Side-chain edits in a minibinder against a DUF2281 protein

The target is a DUF2281 domain-containing protein from Phyllobacteriaceae.

Target sequence: MSKLELAVQEAEKLPEELREKLGDDLLHYIHKYLALRDEIEIGLRELDAGEVEDGETVLADLKARYGA

Starting minibinder sequence: SREAAERALERLVEIVPEGVPDPEAARRYMERFERVGQILIASDLSEEEARELGRLMANGIASFIRKEGGNPDPYKPLINDALEDLLMGILAQ

Predicted structure:
Amino acid sequence: MSKLELAVQEAEKLPEELREKLGDDLLHYIHKYLALRDEIEIGLRELDAGEVEDGETVLADLKARYGA
Amino acid sequence: SREAAERALERLVEIVPEGVPDPEAARRYMERFERVGQILIASDLSEEEARELGRLMANGIASFIRKEGGNPDPYKPLINDALEDLLMGILAQ
Repeated sequence: MSKLELAVQEAEKLPEELREKLGDDLLHYIHKYLALRDEIEIGLRELDAGEVEDGETVLADLKARYGA
Repeated sequence: SREAAERALERLVEIVPEGVPDPEAARRYMERFERVGQILIASDLSEEEARELGRLMANGIASFIRKEGGNPDPYKPLINDALEDLLMGILAQ
């Protein structure tokens, strides 16, 4: 049994309000993770379409935005 | 967490030199990238900002590898995993 399966079993012992909050939090985390993964994959694949910025240009943009 | 983000950044820095014929060029690029990464770890990013940065950083790293004569394709899953861990770690602090 995975830790996730165990957590679902144990959560059934909780009051409904707390159970729903935990479910909402878990779903929020999962959605955040998957959306981030999808966006990163788009960045990796933009190279395949010939739509590339120079890696030095990307780094300069990041530095100007956050590192200046 | 901050520790998870820092470990992910270290992983990312180590991947890129393996993907290019001139690892020294890659180490120099990734040292600068790591400095930006440390600033991001100290920053308060929104979910939208993290997604935008993930896309931009992924493209920049893959583009650098190709420009240096490497093939980014075998390293894309590793780059994706490290960037995911980095940005999720930042969002969790």

Every structure here, and every verdict on whether an edit strengthens, weakens or maintains binding, is computed rather than measured.

What happens when L53R puts an arginine in the binder's third helix?

Prediction: The edit is expected to impair binding. Leu53 rests against target Tyr66, and with arginine there the model finds no reliable bound arrangement. A charged group may be unwelcome beside this hydrophobic part of the target. The starting design remains the incumbent, the best design so far and the one on which the next step builds.

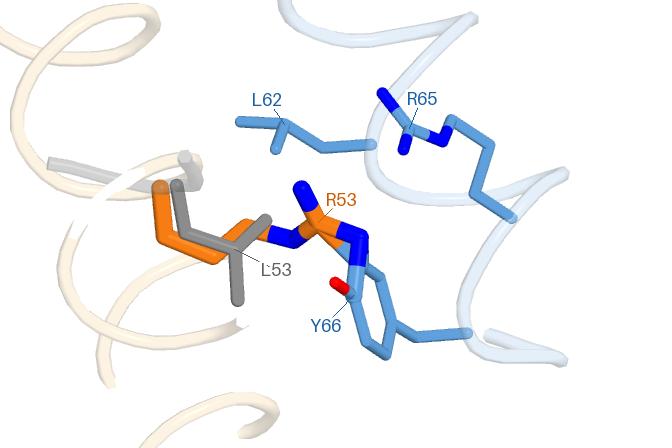
L53R, with the old side chain in gray, the new one in orange, and target Leu62, Arg65 and Tyr66 in blue. These views use one predicted model apiece and draw its polar contacts as dashes; only those that persist from model to model count as bonds in the text.

How does R51K, an exchange of positive residues in the same helix, fare?

Prediction: It should be tolerated, with no gain to displace the incumbent. Lysine lies against target Ala35, Leu36 and Glu39 just as arginine does, which suggests that the guanidinium group is dispensable. Elsewhere, binder Glu84 picks up target Leu36 but loses touch with Ile40 and gives up its hydrogen bond to Tyr33.

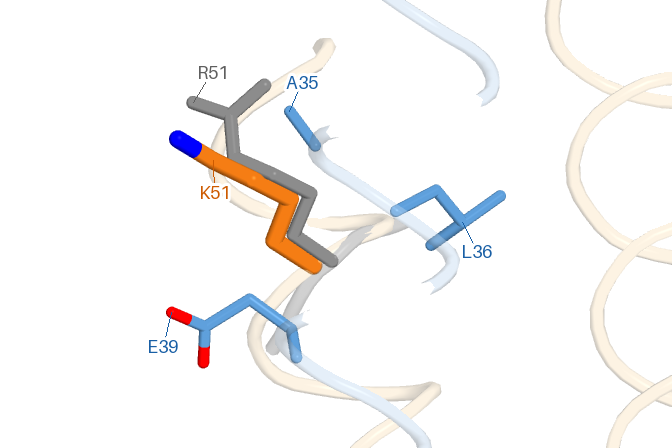
R51K beside target Ala35, Leu36 and Glu39.

What does L40F do in the binder's second helix?

Prediction: This variant is expected to be a weaker binder and is set aside. Leu40 is another partner of target Tyr66. Phenylalanine keeps the position hydrophobic, but its larger, rigid ring may not fit. The variant cannot be placed on the target with confidence, so crowding is only an inference.

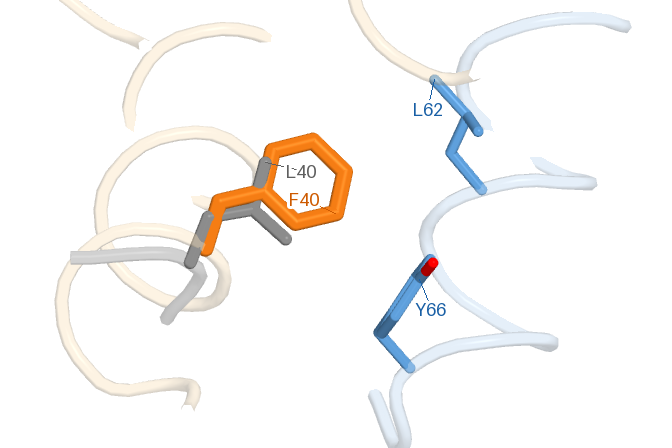
L40F near target Leu62 and Tyr66.

What follows when R66M removes a charge from the third helix?

Prediction: Modelled binding is about the same, and the incumbent stays. Both arginine and methionine lean on target Leu47. The useful part of binder Arg66 may therefore be its hydrocarbon stem, which methionine can imitate.

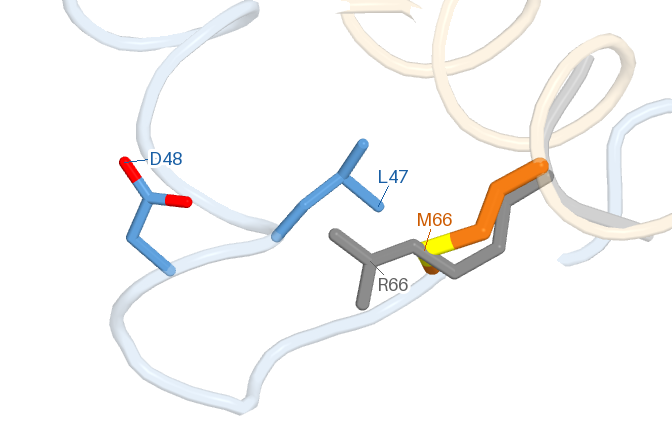
R66M alongside target Leu47 and Asp48.

How does the design respond to S63A, also in the third helix?

Prediction: The edit is predicted to be tolerated, though it is not carried forward. Binder Ser63 hydrogen-bonds to the backbone of target Glu53, whereas alanine only grazes target Leu47, Glu53 and Gly55. The bond seems to add little, perhaps because water can satisfy the same groups.

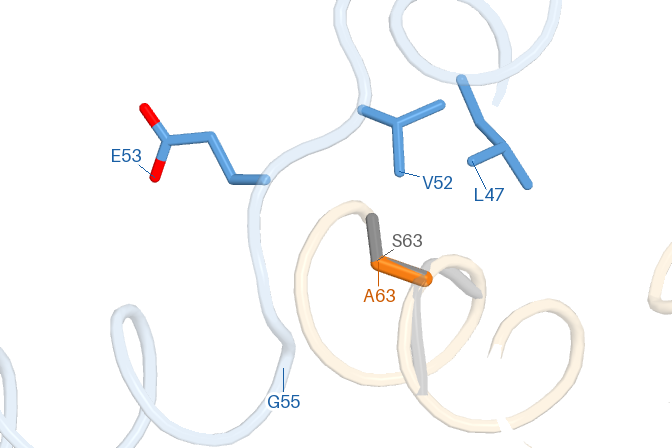
S63A with target Leu47, Val52, Glu53 and Gly55.

What comes of K76W in the binder's fourth helix?

Prediction: Tryptophan is predicted to be damaging, so lysine stays. Lys76 lies along target Leu44, hydrogen-bonds to its backbone and forms a salt bridge with target Asp48. No trustworthy complex emerges for the variant. A flexible chain with a positive tip plausibly suits this mixed surface better than a bulky, neutral ring.

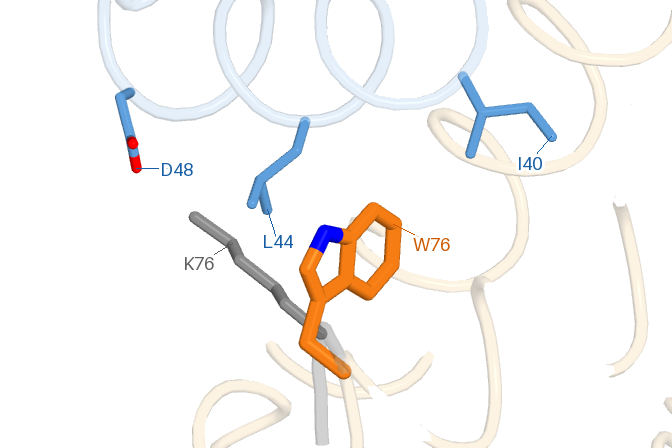
K76W next to target Ile40, Leu44 and Asp48.

What is the effect of A62L, which enlarges a side chain in the third helix?

Prediction: It is expected to impair binding and is dropped. Binder Ala62 only brushes target Leu44 and Leu47, which might look like room to grow. Yet the leucine variant has no dependable bound structure, hinting that the gap is too small for it.

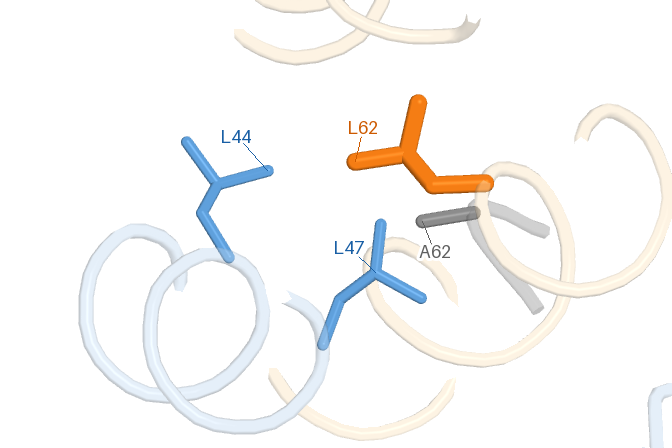
A62L facing target Leu44 and Leu47.

How does A58L fare, one helical turn earlier?

Prediction: A weaker binder is expected, and the incumbent stands. Binder Ala58 nestles against target Ile40, Gly43 and Leu44. Glycine has no side chain and lets a neighboring helix come close, so leucine would probably wedge the helices apart. The variant's placement is too uncertain to confirm this.

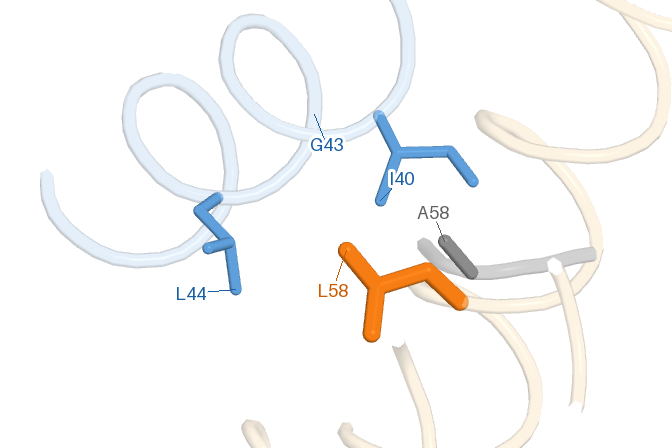
A58L opposite target Ile40, Gly43 and Leu44.

What happens when E84L replaces an acid in the fourth helix?

Prediction: The edit is predicted to improve binding. Glu84 hydrogen-bonds to target Tyr33 and touches Tyr33, Arg37 and Ile40. Leucine gives up the bond, keeps those neighbors and adds target Leu36, while binder Arg55 no longer rests on target Glu39. The patch is largely hydrophobic, and covering it with leucine likely avoids the cost of stripping water from a carboxylate. The E84L design becomes the incumbent.

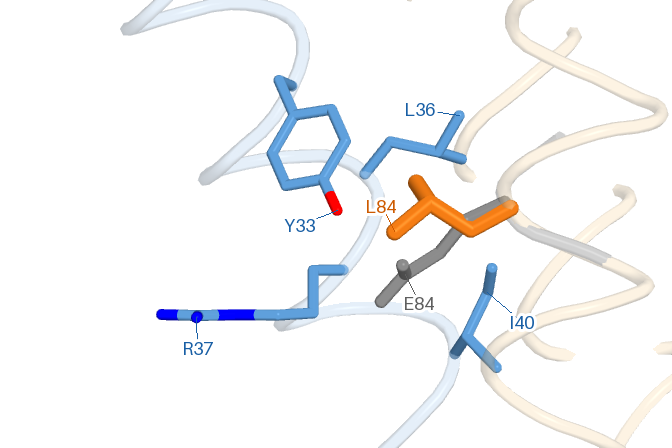
E84L among target Tyr33, Leu36, Arg37 and Ile40.

With Leu84 in place, what does L56Y do in the third helix?

Prediction: This is expected to be a far stronger binder. Leu56 contacts target Val58 and Leu62. Tyrosine retains both, extends to target Glu53 and Asp61, and hydrogen-bonds to Asp61. Its ring appears to preserve the hydrophobic fit while its hydroxyl reaches the polar rim. Other shifts may contribute: binder Glu49 gains a hydrogen bond to target Tyr66, and binder Arg55 settles back against target Glu39. The incumbent is now E84L/L56Y.

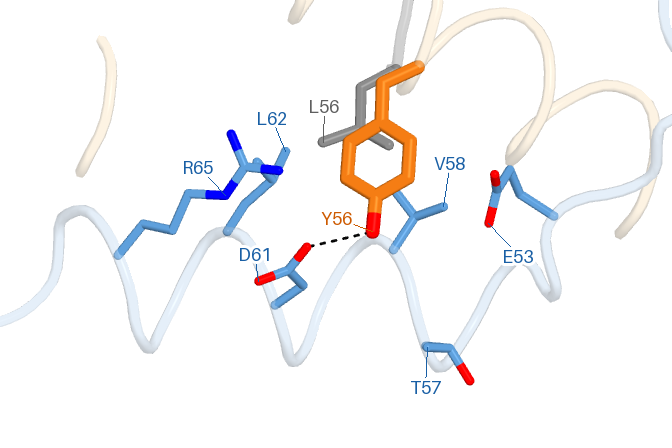
L56Y with target Glu53, Thr57, Val58, Asp61, Leu62 and Arg65.

What does N80R bring to the fourth helix?

Prediction: It is predicted to be damaging and is not kept. In the incumbent, Asn80 touches target Ile40 and hydrogen-bonds to Glu41. Arginine makes a salt bridge with Glu41 and lies against target Arg37 and Ile40, so the local contacts look richer and do not readily explain the result. Possible costs are the like charge of Arg37 and the loss of binder Glu49's bond to target Tyr66.

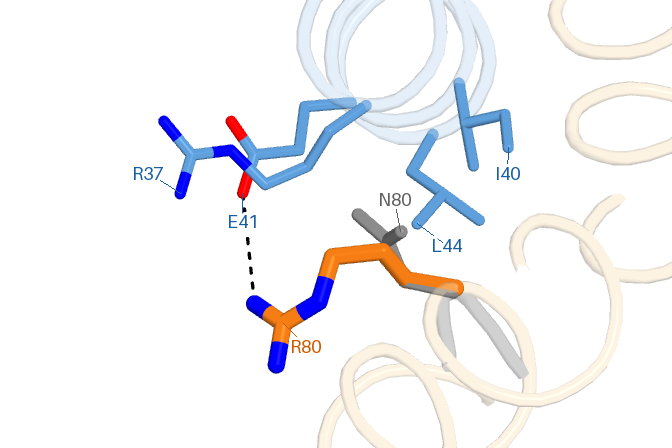
N80R near target Arg37, Ile40, Glu41 and Leu44.

Back at binder position 53, how does L53I compare?

Prediction: Isoleucine should be tolerated, leaving the incumbent as it is. It keeps the contact with target Tyr66 and adds target Leu62, while binder Arg66 loses a hydrogen bond to the backbone of target Leu47. Together with the L53R step, this suggests that hydrophobic character matters here more than exact branching.

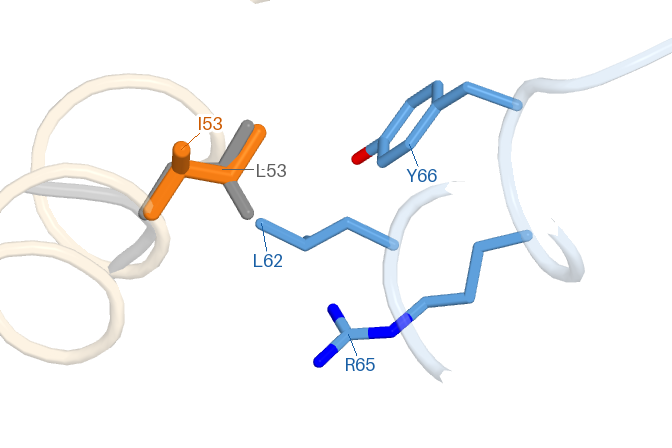
L53I beside target Leu62, Arg65 and Tyr66.

What is the result of R32Q in the second helix?

Prediction: Little change in binding is expected, and the edit is not adopted. Binder Arg32 forms a salt bridge with target Glu56, whereas glutamine merely skims target Leu59. Binder Leu53 also gains target Leu62, and binder Arg66 loses its backbone bond to target Leu47. The salt bridge seems dispensable, as ion pairs competing with water often are.

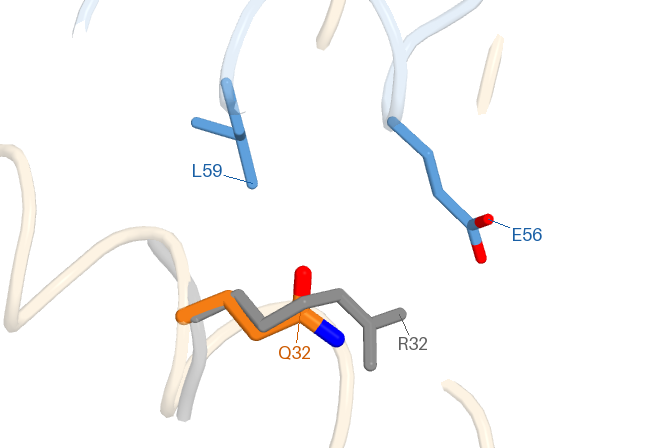
R32Q alongside target Glu56 and Leu59.

How does R55K play out in the third helix?

Prediction: The swap is predicted to be tolerated, and the incumbent holds. Arg55 lies against target Glu39, Ile42 and Glu46, forming salt bridges with both acids. Lysine touches target Ile42 and Gly43 and pairs only with Glu46. A long, positive side chain is apparently enough for this acidic stretch.

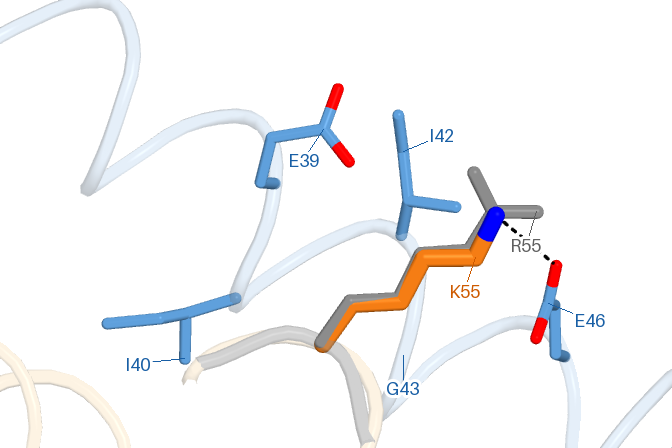
R55K with target Glu39, Ile40, Ile42, Gly43 and Glu46.

What happens when I39L moves a methyl branch in the second helix?

Prediction: The edit is expected to impair binding, so isoleucine stays. Both side chains meet target Tyr66 and Gly67, and these contacts do not explain the difference. Among several shifts elsewhere, binder Ser43 comes against Tyr66 and binder Glu49 loses its hydrogen bond to it, so the fit around that ring may be disturbed.

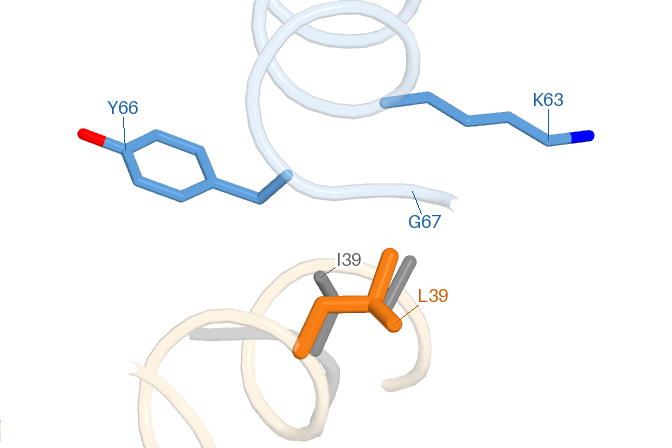
I39L next to target Lys63, Tyr66 and Gly67.

What does V36A, a smaller side chain in the same helix, do?

Prediction: A much weaker binder is expected, and the edit is rejected. In the incumbent, Val36 sits against target Leu59 and Leu62, but alanine reaches only Leu62. Binder Tyr56 also loses its contact with Leu62, and binder Glu49 its bond to target Tyr66. Trimming valine probably leaves a hollow in the hydrophobic cluster, for which contacts gained elsewhere do not compensate.

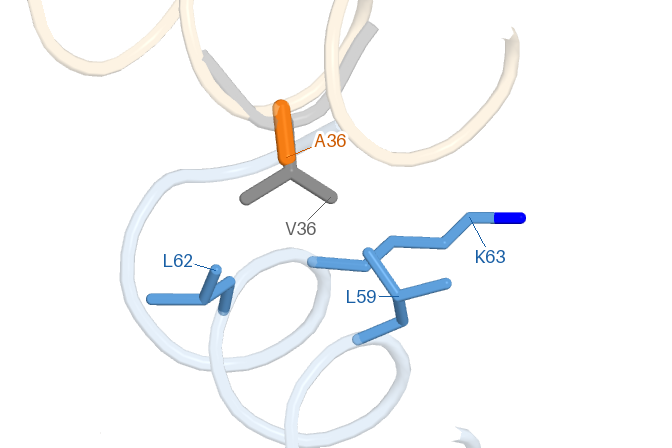
V36A facing target Leu59, Leu62 and Lys63.

How does the third helix take to N59R?

Prediction: Arginine is predicted to be damaging, and the incumbent is unchanged. Binder Asn59 hydrogen-bonds to the backbone of target Gly43, Glu51 and Glu53. Arginine trades these bonds for salt bridges with target Glu46 and Glu53, and touches Gly43, Glu46 and Val52. Some distant contacts also lapse, including binder Val36 with target Leu59. The short amide seems to fit the target's loop in a way that charge pairing cannot replace.

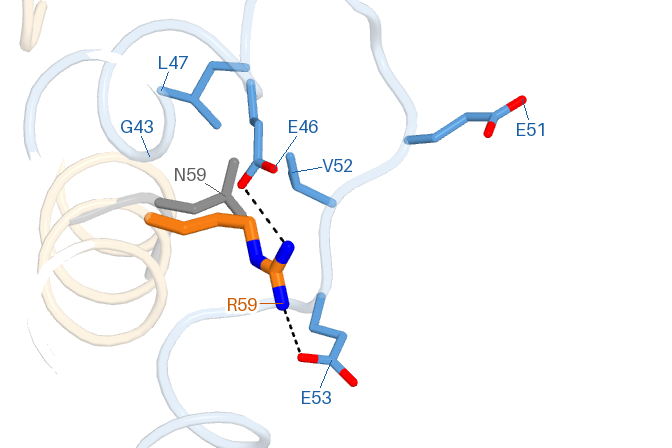
N59R among target Gly43, Glu46, Leu47, Glu51, Val52 and Glu53.

The best design in the series carries L56Y/E84L and is expected to be a far stronger binder than the starting design, with a confidently modelled interface.

Final sequence: SREAAERALERLVEIVPEGVPDPEAARRYMERFERVGQILIASDLSEEEARELGRYMANGIASFIRKEGGNPDPYKPLINDALLDLLMGILAQ

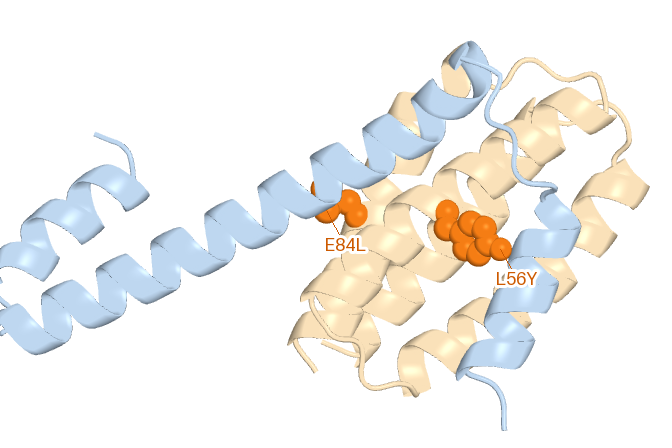
The final complex, with the target in pale blue, the binder in pale orange, and the L56Y/E84L side chains as orange spheres.

The predictions favor a binder that covers two hydrophobic regions of this target with well-fitted side chains. Against target Tyr33, Leu36 and Ile40, they prefer leucine to glutamate at binder position 84. Around target Val58, Leu59, Leu62 and Tyr66, they favor binder Val36, Ile39 and Leu40, leucine or isoleucine at 53, and especially Tyr56, which also hydrogen-bonds to target Asp61.

Between these regions, they favor small residues at binder positions 58 and 62, Asn59 for bonding to the target backbone, Lys76 beside target Leu44 and Asp48, and Asn80 beside target Glu41. The binder has more freedom elsewhere: glutamine at 32, lysine at 51 or 55, alanine at 63 and methionine at 66 are each predicted to be tolerated.

The predictions argue against shrinking binder Val36, shifting the branch of Ile39, adding bulk at 40, 58, 62 or 76, and placing arginine at 53, 59 or 80, even where it offers a new salt bridge.